# Antibody Fv edits against the flagellar protein FlbD

The target was the flagellar protein FlbD from Bacillaceae.

Target sequence: MIKVRKLNGKEYYLNALYIESIESNPDTTLTLTNGKKLVVADDEKMLVHSVMNFYRQVNLLKVPQEEVLDSEK

Starting Fv, with heavy (H:) and light (L:) chains each numbered sequentially: VH: QVQLQQPGAELVRPGASVKLSCKASGYNFTNEIYNWFKQRPDQGLEWIGRIVAWDDETHYNQKFKDKAILTVDRSSSTAYMQLSSLTSEDSAVYYCTRFEKDRETGQEYSYWGQGTSVTVSS VL: DVVMTQTPLSLPVSLGDQASISCRSSQTLLNSFGNTNLHWYLQKPGQSPKLLIYKVSNRASGVPDRFSGSGSGTDFTLKISRVEAEDLGVYFCSQGYQSPITFGGGTKLEIK

Predicted complex (target, then binder):
């Protein structure tokens, strides 16, 4: 899970495995694997860095597996 | 072929409201973000705001926050902009647009409706 | 807001001439990815704007290679190597770096 911040300041946790692409238009826009788009306040470069750190943590344990953990809402 | 269809003209009275439509065709409407722009004669383009079609999330240029309301009707694949408390300053051409980036080639596309000319009669 | 300043406001040319349009931004348009979100549009009489050039120098689909864009930081240029009648209209630069999206005031390309 990575943390993203919406333009209204509200924070969300997102499974980084579902991110297909990241662009700035001008705000950072994520396209998810299901086609839906999220607009976030996070800087594009910093968000890419967070995603790469997530991938390193998953890969250090073994081949990545999708695990959905229930967390506080 | 992607199209964004807008009515050509609207004539409205000062103080009234108008709801402008933008009908999309040829792609998955709910996966897209729709932007709106204002163009007055002898002036450049101004960004009004955008709406994310799947969850109705909106972002406004602060200048238009109390003037424009963006909505979508997913069942008819139509984006709307309502303009309120109309004055002569609101007489302009209004465009709806969307952006597309081809995943394989990286080619970027900017699709514009033909625009709606709003005239606020005095 | 990022202010976009275009020059000239009017550019009279003869067909076949080279044309050059300048756009200056009030701050750098280079984002943290290294992309420069400066775009050019052409609005022909009676039409909506159409994307010509995105991210400084990339031609949009169907745009002839006589159109080229260049620049960096805050200073950008659109060039037309040989003006044709179909190139007449108003050219706008825009920035997609920071909300709100902003545009230059336009440059009218017209026949002398």
């Amino acid at each position: 899970m990575i943390k993203v911040r919406k333009l209204n300041g509200k924070e969300y946790y997102l499974n980084a495995l579902y991110i297909e692409s990241i662009e700035s238009n001008p705000d950072t826009t994520l396209t998810l694997t299901n086609g839906k788009k999220l607009v976030v306040a996070d800087d594009e470069k910093m968000l890419v860095h967070s995603v790469m750190n997530f991938y390193r943590q998953v890969n250090l344990l073994k081949v990545p597996q999708e695990e959905v953990l229930d967390s506080e809402k | 072929q992607v199209q964004l269809q807008q009515p050509g003209a609207e004539l409205v009275r000062p103080g009234a409201s108008v709801k402008l439509s933008c009908k999309a065709s040829g792609y998955n409407f709910t996966n897209e973000i729709y932007n709106w722009f204002k163009q007055r004669p002898d002036q450049g383009l101004e960004w009004i705001g955008r709406i994310v079609a799947w969850d109705d999330e909106t972002h406004y240029n602060q200048k238009f926050k109390d003037k424009a309301i963006l909505t979508v009707d997913r069942s008819s694949s139509t984006a709307y902009m309502q303009l309120s408390s109309l004055t002569s300053e609101d007489s302009a051409v209004y465009y709806c647009t969307r952006f597309e980036k081809d995943r394989e080639t990286g080619q970027e596309y900017s699709y514009w409706g033909q625009g709606t000319s709003v005239t606020v009669s005095s | 807001d990022v202010v976009m300043t275009q020059t000239p406001l009017s550019l009279p040319v003869s067909l076949g001439d080279q044309a050059s349009i300048s756009c200056r931004s009030s701050q750098t348009l280079l984002n943290s990815f290294g992309n420069t979100n400066l775009h050019w549009y052409l609005q022909k009489p009676g039409q909506s704007p159409k994307l010509l050039i995105y991210k400084v120098s990339n031609r949009a689909s169907g745009v002839p290679d006589r159109f080229s864009g260049s620049g960096s930081g805050t200073d950008f240029t659109l060039k037309i190597s040989r003006v044709e009648a179909e190139d007449l209209g108003v050219y706008f630069c825009s920035q997609g770096y920071q909300s709100p999206i902003t545009f230059g005031g336009g440059t009218k390309l017209e026949i002398k």

All structures and binding outcomes below came from computational prediction rather than measurement.

## Around the target's Asn25–Asp27 loop

The mutant combining H:H59F (CDR-H2) and L:G96N (CDR-L3) ranked far below the starting design. H:His59 had rested against the target's Leu7 and Val39, while L:Gly96 only grazed Pro26 (unprefixed residues belong to the target throughout). The mutant could not be placed reliably, so its contacts offered no explanation, and the starting Fv remained the working design.

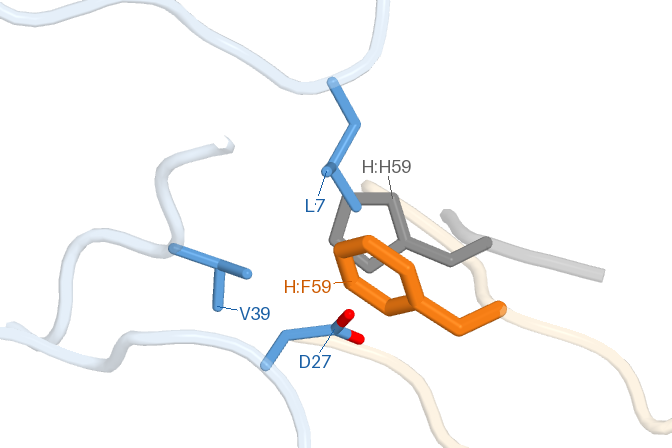
H:H59F near Leu7, Asp27 and Val39, with the old side chain in gray, the new one in orange and target residues in blue. These views use one predicted model apiece and draw its polar contacts as dashes; a bond that most other predictions lack is treated as absent in the text.

L:G96W alone produced a predicted gain. Where glycine had no side chain to offer, tryptophan packed against Asn25. Its broad indole ring probably filled open space beside the target's loop. This mutant became the working design.

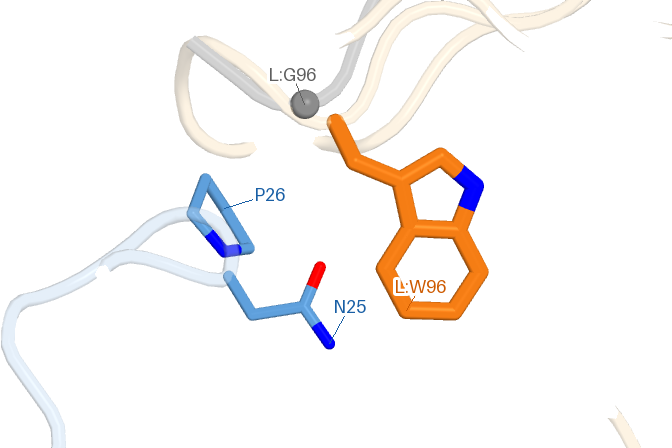
L:G96W beside Asn25 and Pro26.

With L:S32R (CDR-L1) and L:S99Y (CDR-L3), predicted binding was reduced. L:Ser32 had skimmed Asp43, Glu44 and Lys45, whereas arginine pressed against Lys45, bringing positive charges together. L:Tyr99 kept serine's hydrogen bond to Asp27 and added packing on Pro26 and Asp27, but H:Asn31 and H:Ile33 lost their hold on Lys37. Repulsion or the shifted fit may have been responsible, and neither edit was kept.

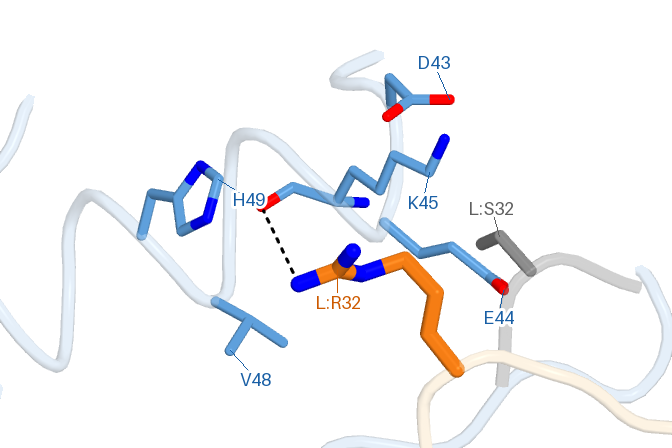
L:S32R with Asp43, Glu44, Lys45, Val48 and His49.

## The Lys37 strand and the acidic residues Glu20 and Glu23

The pairing of H:W54F (CDR-H2) with H:F99L (CDR-H3) ranked lower and was set aside. H:Trp54 had covered Lys36 and Leu38 and hydrogen-bonded to the Lys37 backbone. Phenylalanine, smaller and lacking a donor, retained only Lys36. At H:99, faint contact with Glu23 and Asn25 dwindled to Asn25 alone. Either reduction in size could have loosened the fit.

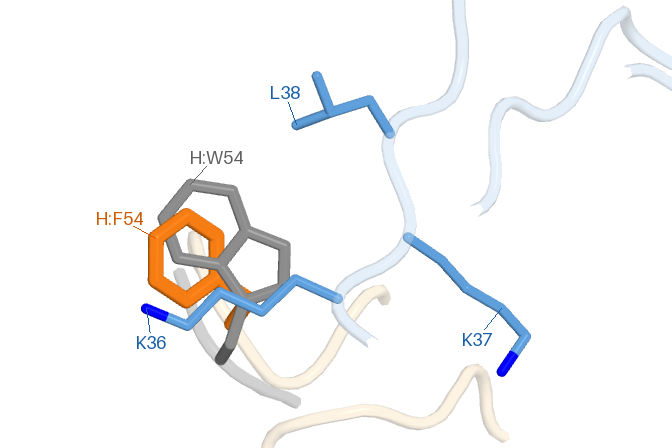
H:W54F against Lys36, Lys37 and Leu38.

A large predicted loss followed H:E32Y (CDR-H1) with L:I101W (CDR-L3), and both were discarded. H:Glu32 had formed a salt bridge with Lys37, and L:Ile101 had packed on Pro26. Removing the charge or crowding the proline could each have been costly, but the mutant's binding position was too uncertain to tell.

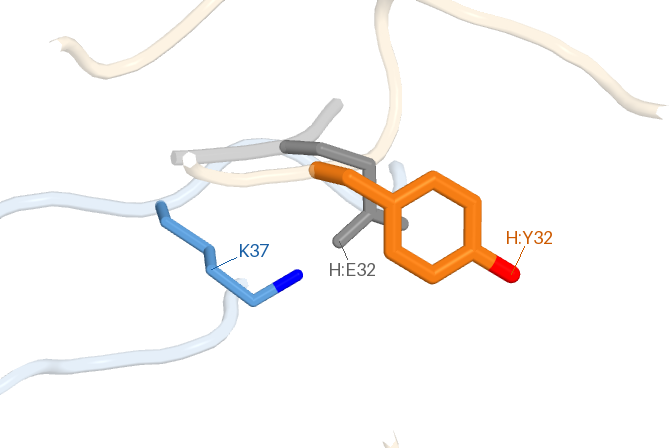
H:E32Y near Lys37, overlaid on the working design's pose.

Predicted binding fell with H:F99Q and L:K55H (CDR-L2), which were not retained. H:Gln99 replaced phenylalanine's glancing contacts with a hydrogen bond to the Asn25 backbone. L:Lys55 had lightly touched Glu23, while histidine made no consistent target contact. H:Tyr109 engaged Asn25 as L:Trp96 came off it. The new polar bonds apparently did not repay the lost tryptophan packing or the weakened positive charge near Glu23.

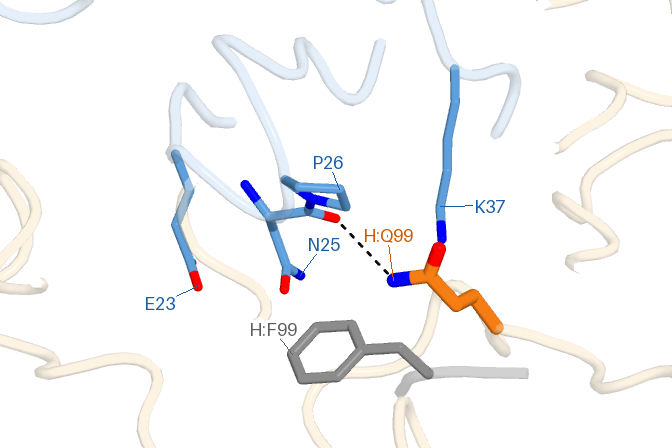
H:F99Q among Glu23, Asn25, Pro26 and Lys37.

The mutant carrying H:R103I (CDR-H3) and L:N31D (CDR-L1) ranked below the working design, which stayed in place. Isoleucine still packed on Glu20 but could not reproduce arginine's salt bridge. L:Asn31 had brushed Ser24 and Glu44, and aspartate put a negative charge near the latter. Both edits plausibly worsened the charge match, and L:Asn37 also lost its hydrogen bond to the Ser24 backbone.

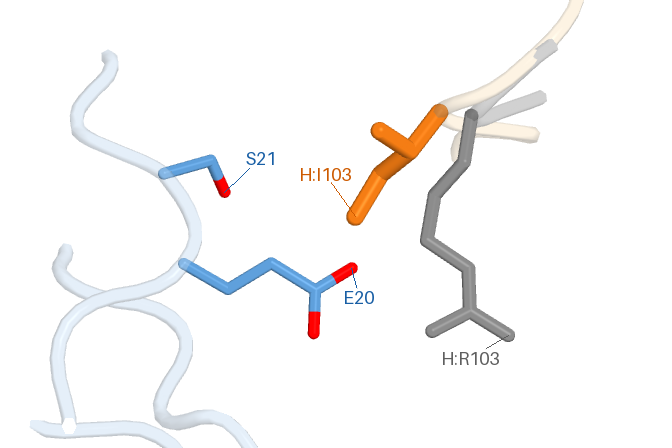
H:R103I beside Glu20 and Ser21.

Together, H:I33A (CDR-H1) and L:N37G (CDR-L1) sharply reduced predicted binding and were dropped. The edits trimmed the side chain lying against Lys37 and removed the one bonded to the Ser24 backbone. No dependable arrangement of the complex emerged, leaving each edit's share unknown.

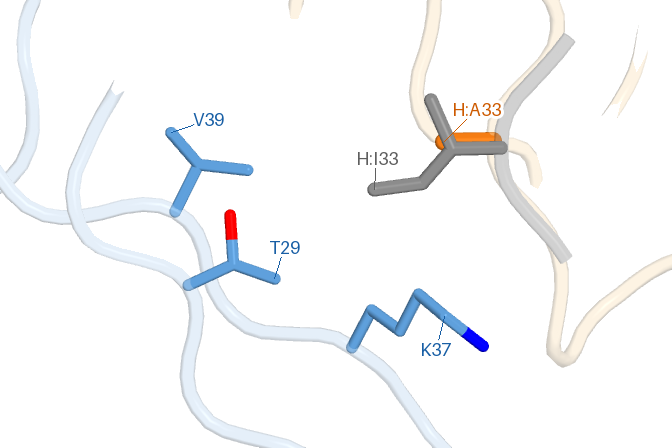
H:I33A near Thr29, Lys37 and Val39.

## Asp27 and the helix at Glu44

H:R50L (CDR-H2) with L:S32Y left predicted binding essentially unchanged and was not adopted. Leucine gave up arginine's packing and salt bridge with Asp27, only grazing that residue and Leu7. Tyrosine, unlike serine, lay along Glu44, Lys45 and Val48, with a backbone hydrogen bond to Glu44. Added helix contact may have offset the missing salt bridge, although heavy-chain contacts around Lys37 also rearranged.

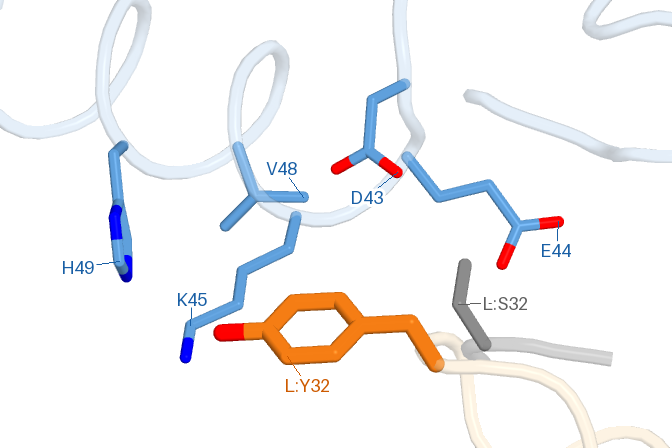
L:S32Y with Asp43, Glu44, Lys45, Val48 and His49.

Predicted binding improved with H:R50Y and L:F33D (CDR-L1). H:Tyr50 exchanged the Asp27 salt bridge for a hydrogen bond and packed on both Asp27 and Val39, suiting a spot that is partly polar and partly hydrophobic. H:Val52 also reached Val39, and H:Asn31 paired backbone to backbone with Lys37. L:Asp33 lost phenylalanine's contact with Val48 and sat against the like-charged Glu44, which made tyrosine the likelier contributor, though neither was tested alone. Both edits entered the working design.

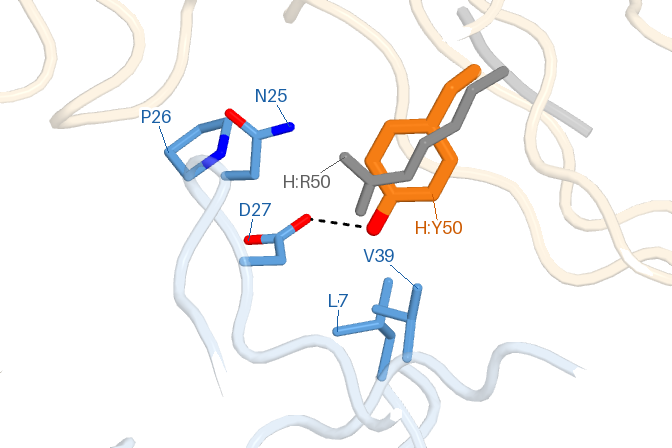
H:R50Y among Leu7, Asn25, Pro26, Asp27 and Val39.

## The Lys6–Asn8 stretch and the Pro26 region

The combination of H:W54F and H:E57M (CDR-H2) ranked higher. Phenylalanine again gave up the bond to the Lys37 backbone, but this time covered both Lys36 and Leu38. H:Glu57 had touched Leu7 and hydrogen-bonded to its backbone, whereas the flexible, nonpolar methionine spread across Lys6, Leu7 and Asn8. That broader packing may have outweighed the lost bonds. H:W54F had earlier appeared in a lower-ranking mutant, so its own effect remained uncertain. Both were carried forward.

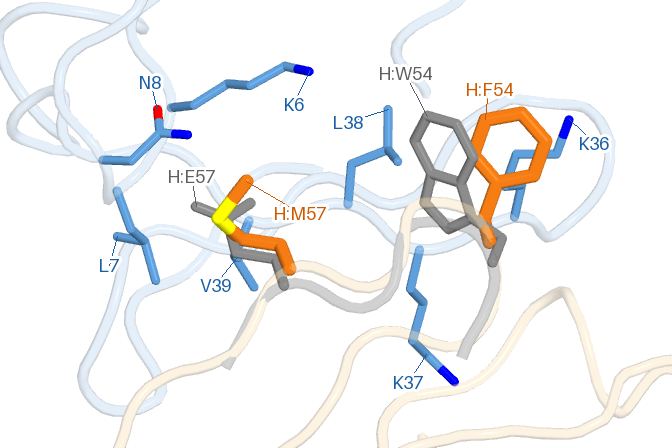
H:E57M and H:W54F with Lys6, Leu7, Asn8 and the Lys36–Val39 strand.

L:Q98L (CDR-L3) made no appreciable difference to the ranking. Glutamine and leucine each only skimmed Pro26, so the extra hydrophobicity presumably had little to act on. Glutamine stayed.

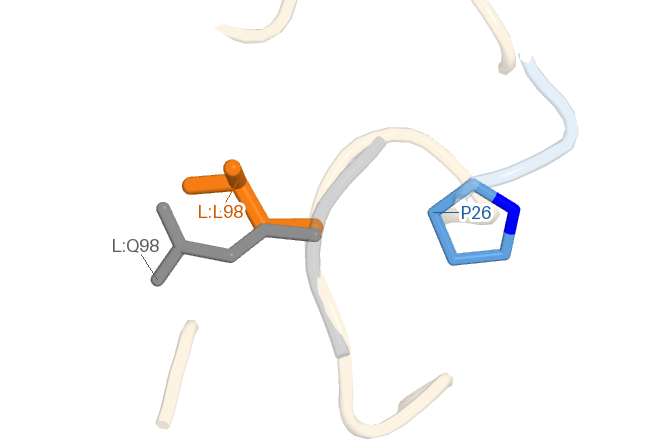
L:Q98L near Pro26.

The mutant with H:D55N and H:H59D, both in CDR-H2, ranked far lower and was discarded. Position H:55 scarcely reached Leu38 before or after. H:His59, which by then hydrogen-bonded to Asp27, became an aspartate that still packed on Leu7 but faced Asp27 with a like charge. Replacing a hydrogen bond with repulsion was the most plausible cause.

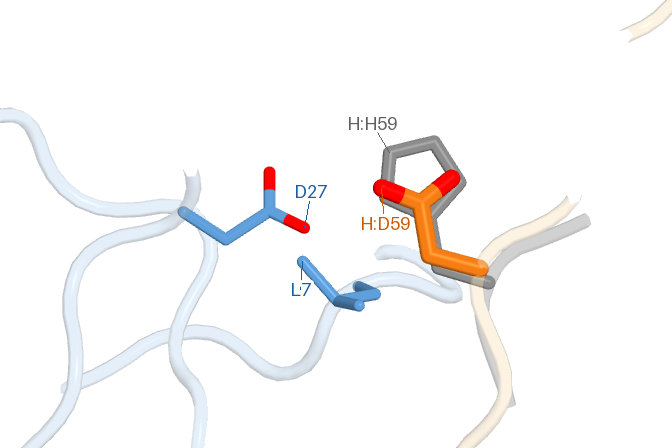
H:H59D beside Leu7 and Asp27.

H:D55E with L:W96Y gave a predicted loss, leaving the working design as it was. The longer glutamate packed on Leu38 and hydrogen-bonded to the Val39 backbone, while tyrosine kept tryptophan's contact with Asn25. These contacts did not explain the result, though the smaller ring may have filled the space less well.

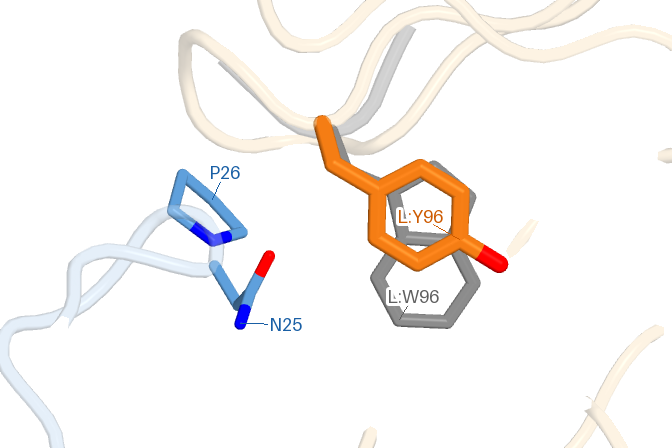
L:W96Y beside Asn25 and Pro26.

## The Gly35–Val39 segment and Glu20

Predicted binding dropped steeply with H:E32W and H:V52I (CDR-H2), and neither was kept. Tryptophan packed on Lys37 in place of the salt bridge. Isoleucine touched Val39 as valine had, but H:Met57 and H:His59 both left Leu7. Both aromatic replacements of H:Glu32 had now accompanied large predicted losses, suggesting that its charge mattered, although each came with another edit.

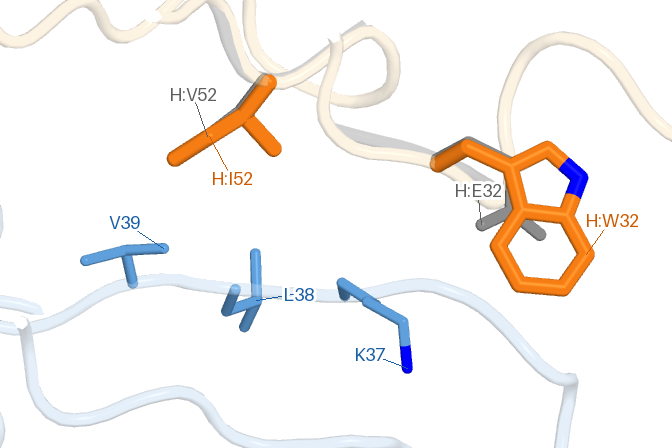
H:V52I and H:E32W along Lys37, Leu38 and Val39.

The mutant bearing H:N31L (CDR-H1) and H:R103N ranked lower and was passed over. Leucine preserved the packing on Gly35 and Lys36 and the backbone pairing with Lys37, although H:Phe54 slipped off Leu38. H:Asn103 packed on and hydrogen-bonded to Glu20, but lacked arginine's salt bridge and its bond to the Thr33 backbone. As with isoleucine, a shorter, neutral residue seemed a poor substitute there.

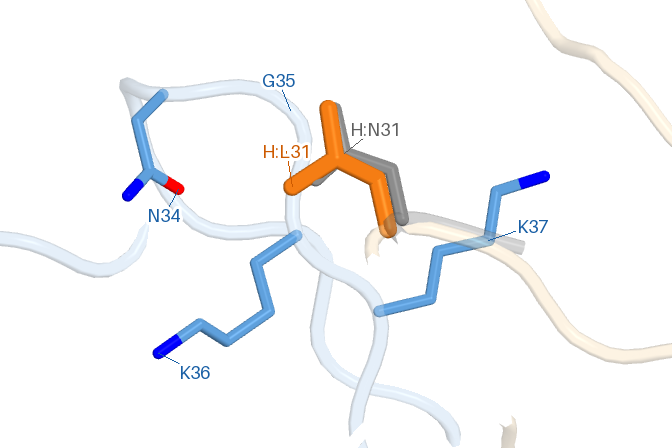
H:N31L with Asn34, Gly35, Lys36 and Lys37.

## The edge of the Pro26–Asp27 loop

With L:S99H, the ranking held about level. Serine by then only brushed Pro26 and Asp27, while histidine packed on the former and hydrogen-bonded to the latter. Asp27 already had partners in H:Tyr50 and H:His59, so another may have added little. Serine was retained.

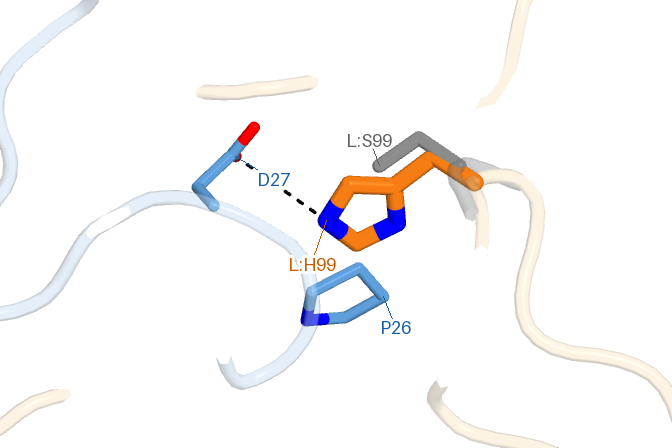
L:S99H beside Pro26 and Asp27.

H:H59N with L:Y97F (CDR-L3) brought neither a predicted gain nor a loss, and was not taken up. Asparagine reproduced histidine's packing on Leu7 and hydrogen bond to Asp27, and either aromatic at L:97 merely grazed Pro26. A neutral donor thus appeared sufficient at H:59, a role that neither phenylalanine nor aspartate could readily fill.

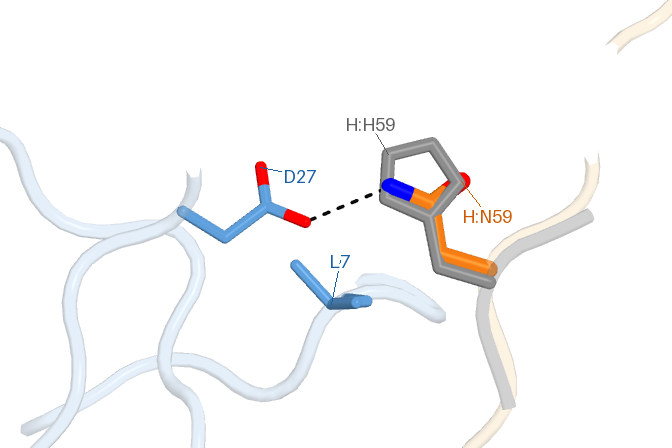
H:H59N beside Leu7 and Asp27.

## The resulting design and the target's preferences

The best design carried H:R50Y, H:W54F, H:E57M, L:F33D and L:G96W. It ranked far above the starting Fv, and its interface was predicted with confidence.

Its sequence: VH: QVQLQQPGAELVRPGASVKLSCKASGYNFTNEIYNWFKQRPDQGLEWIGYIVAFDDMTHYNQKFKDKAILTVDRSSSTAYMQLSSLTSEDSAVYYCTRFEKDRETGQEYSYWGQGTSVTVSS VL: DVVMTQTPLSLPVSLGDQASISCRSSQTLLNSDGNTNLHWYLQKPGQSPKLLIYKVSNRASGVPDRFSGSGSGTDFTLKISRVEAEDLGVYFCSQWYQSPITFGGGTKLEIK

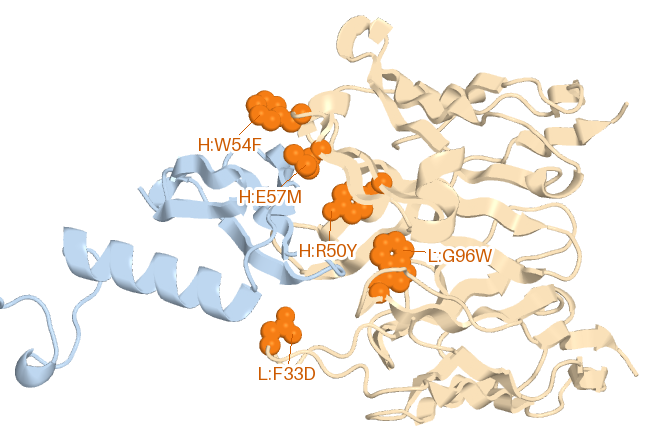
The whole final complex, with the target in pale blue, the binder in pale orange and side chains that differ from the start as orange spheres.

The predictions favored a large aromatic at L:96 against Asn25, and this tryptophan was the only gain traced to a single edit. They also favored uncharged CDR-H2 side chains over the target's strands and loops: tyrosine at H:50 bridging Asp27, Leu7 and Val39, methionine at H:57 along Lys6–Asn8, and an aromatic at H:54 over Lys36 and Leu38. At H:59, histidine or asparagine supplied a hydrogen bond to Asp27.

Around this packing, the favored designs kept opposite charges paired, with H:Glu32 at Lys37, H:Arg103 at Glu20, and L:Lys55 and H:Lys101 at Glu23. They also retained H:Ile33 on Lys37, the H:31 backbone paired with Lys37, L:Asn37 bonded to Ser24 and L:Ile101 on Pro26.

Mostly on the evidence of paired edits, the predictions argued against neutralizing H:32 or H:103, replacing H:Phe99, stripping back H:33 and L:37 together, or placing an acid at H:59 or arginine at L:32. Like charges were not always prohibitive, since L:Asp33 remained beside Glu44. The edits at L:97 and L:98, and histidine at L:99, offered no predicted advantage.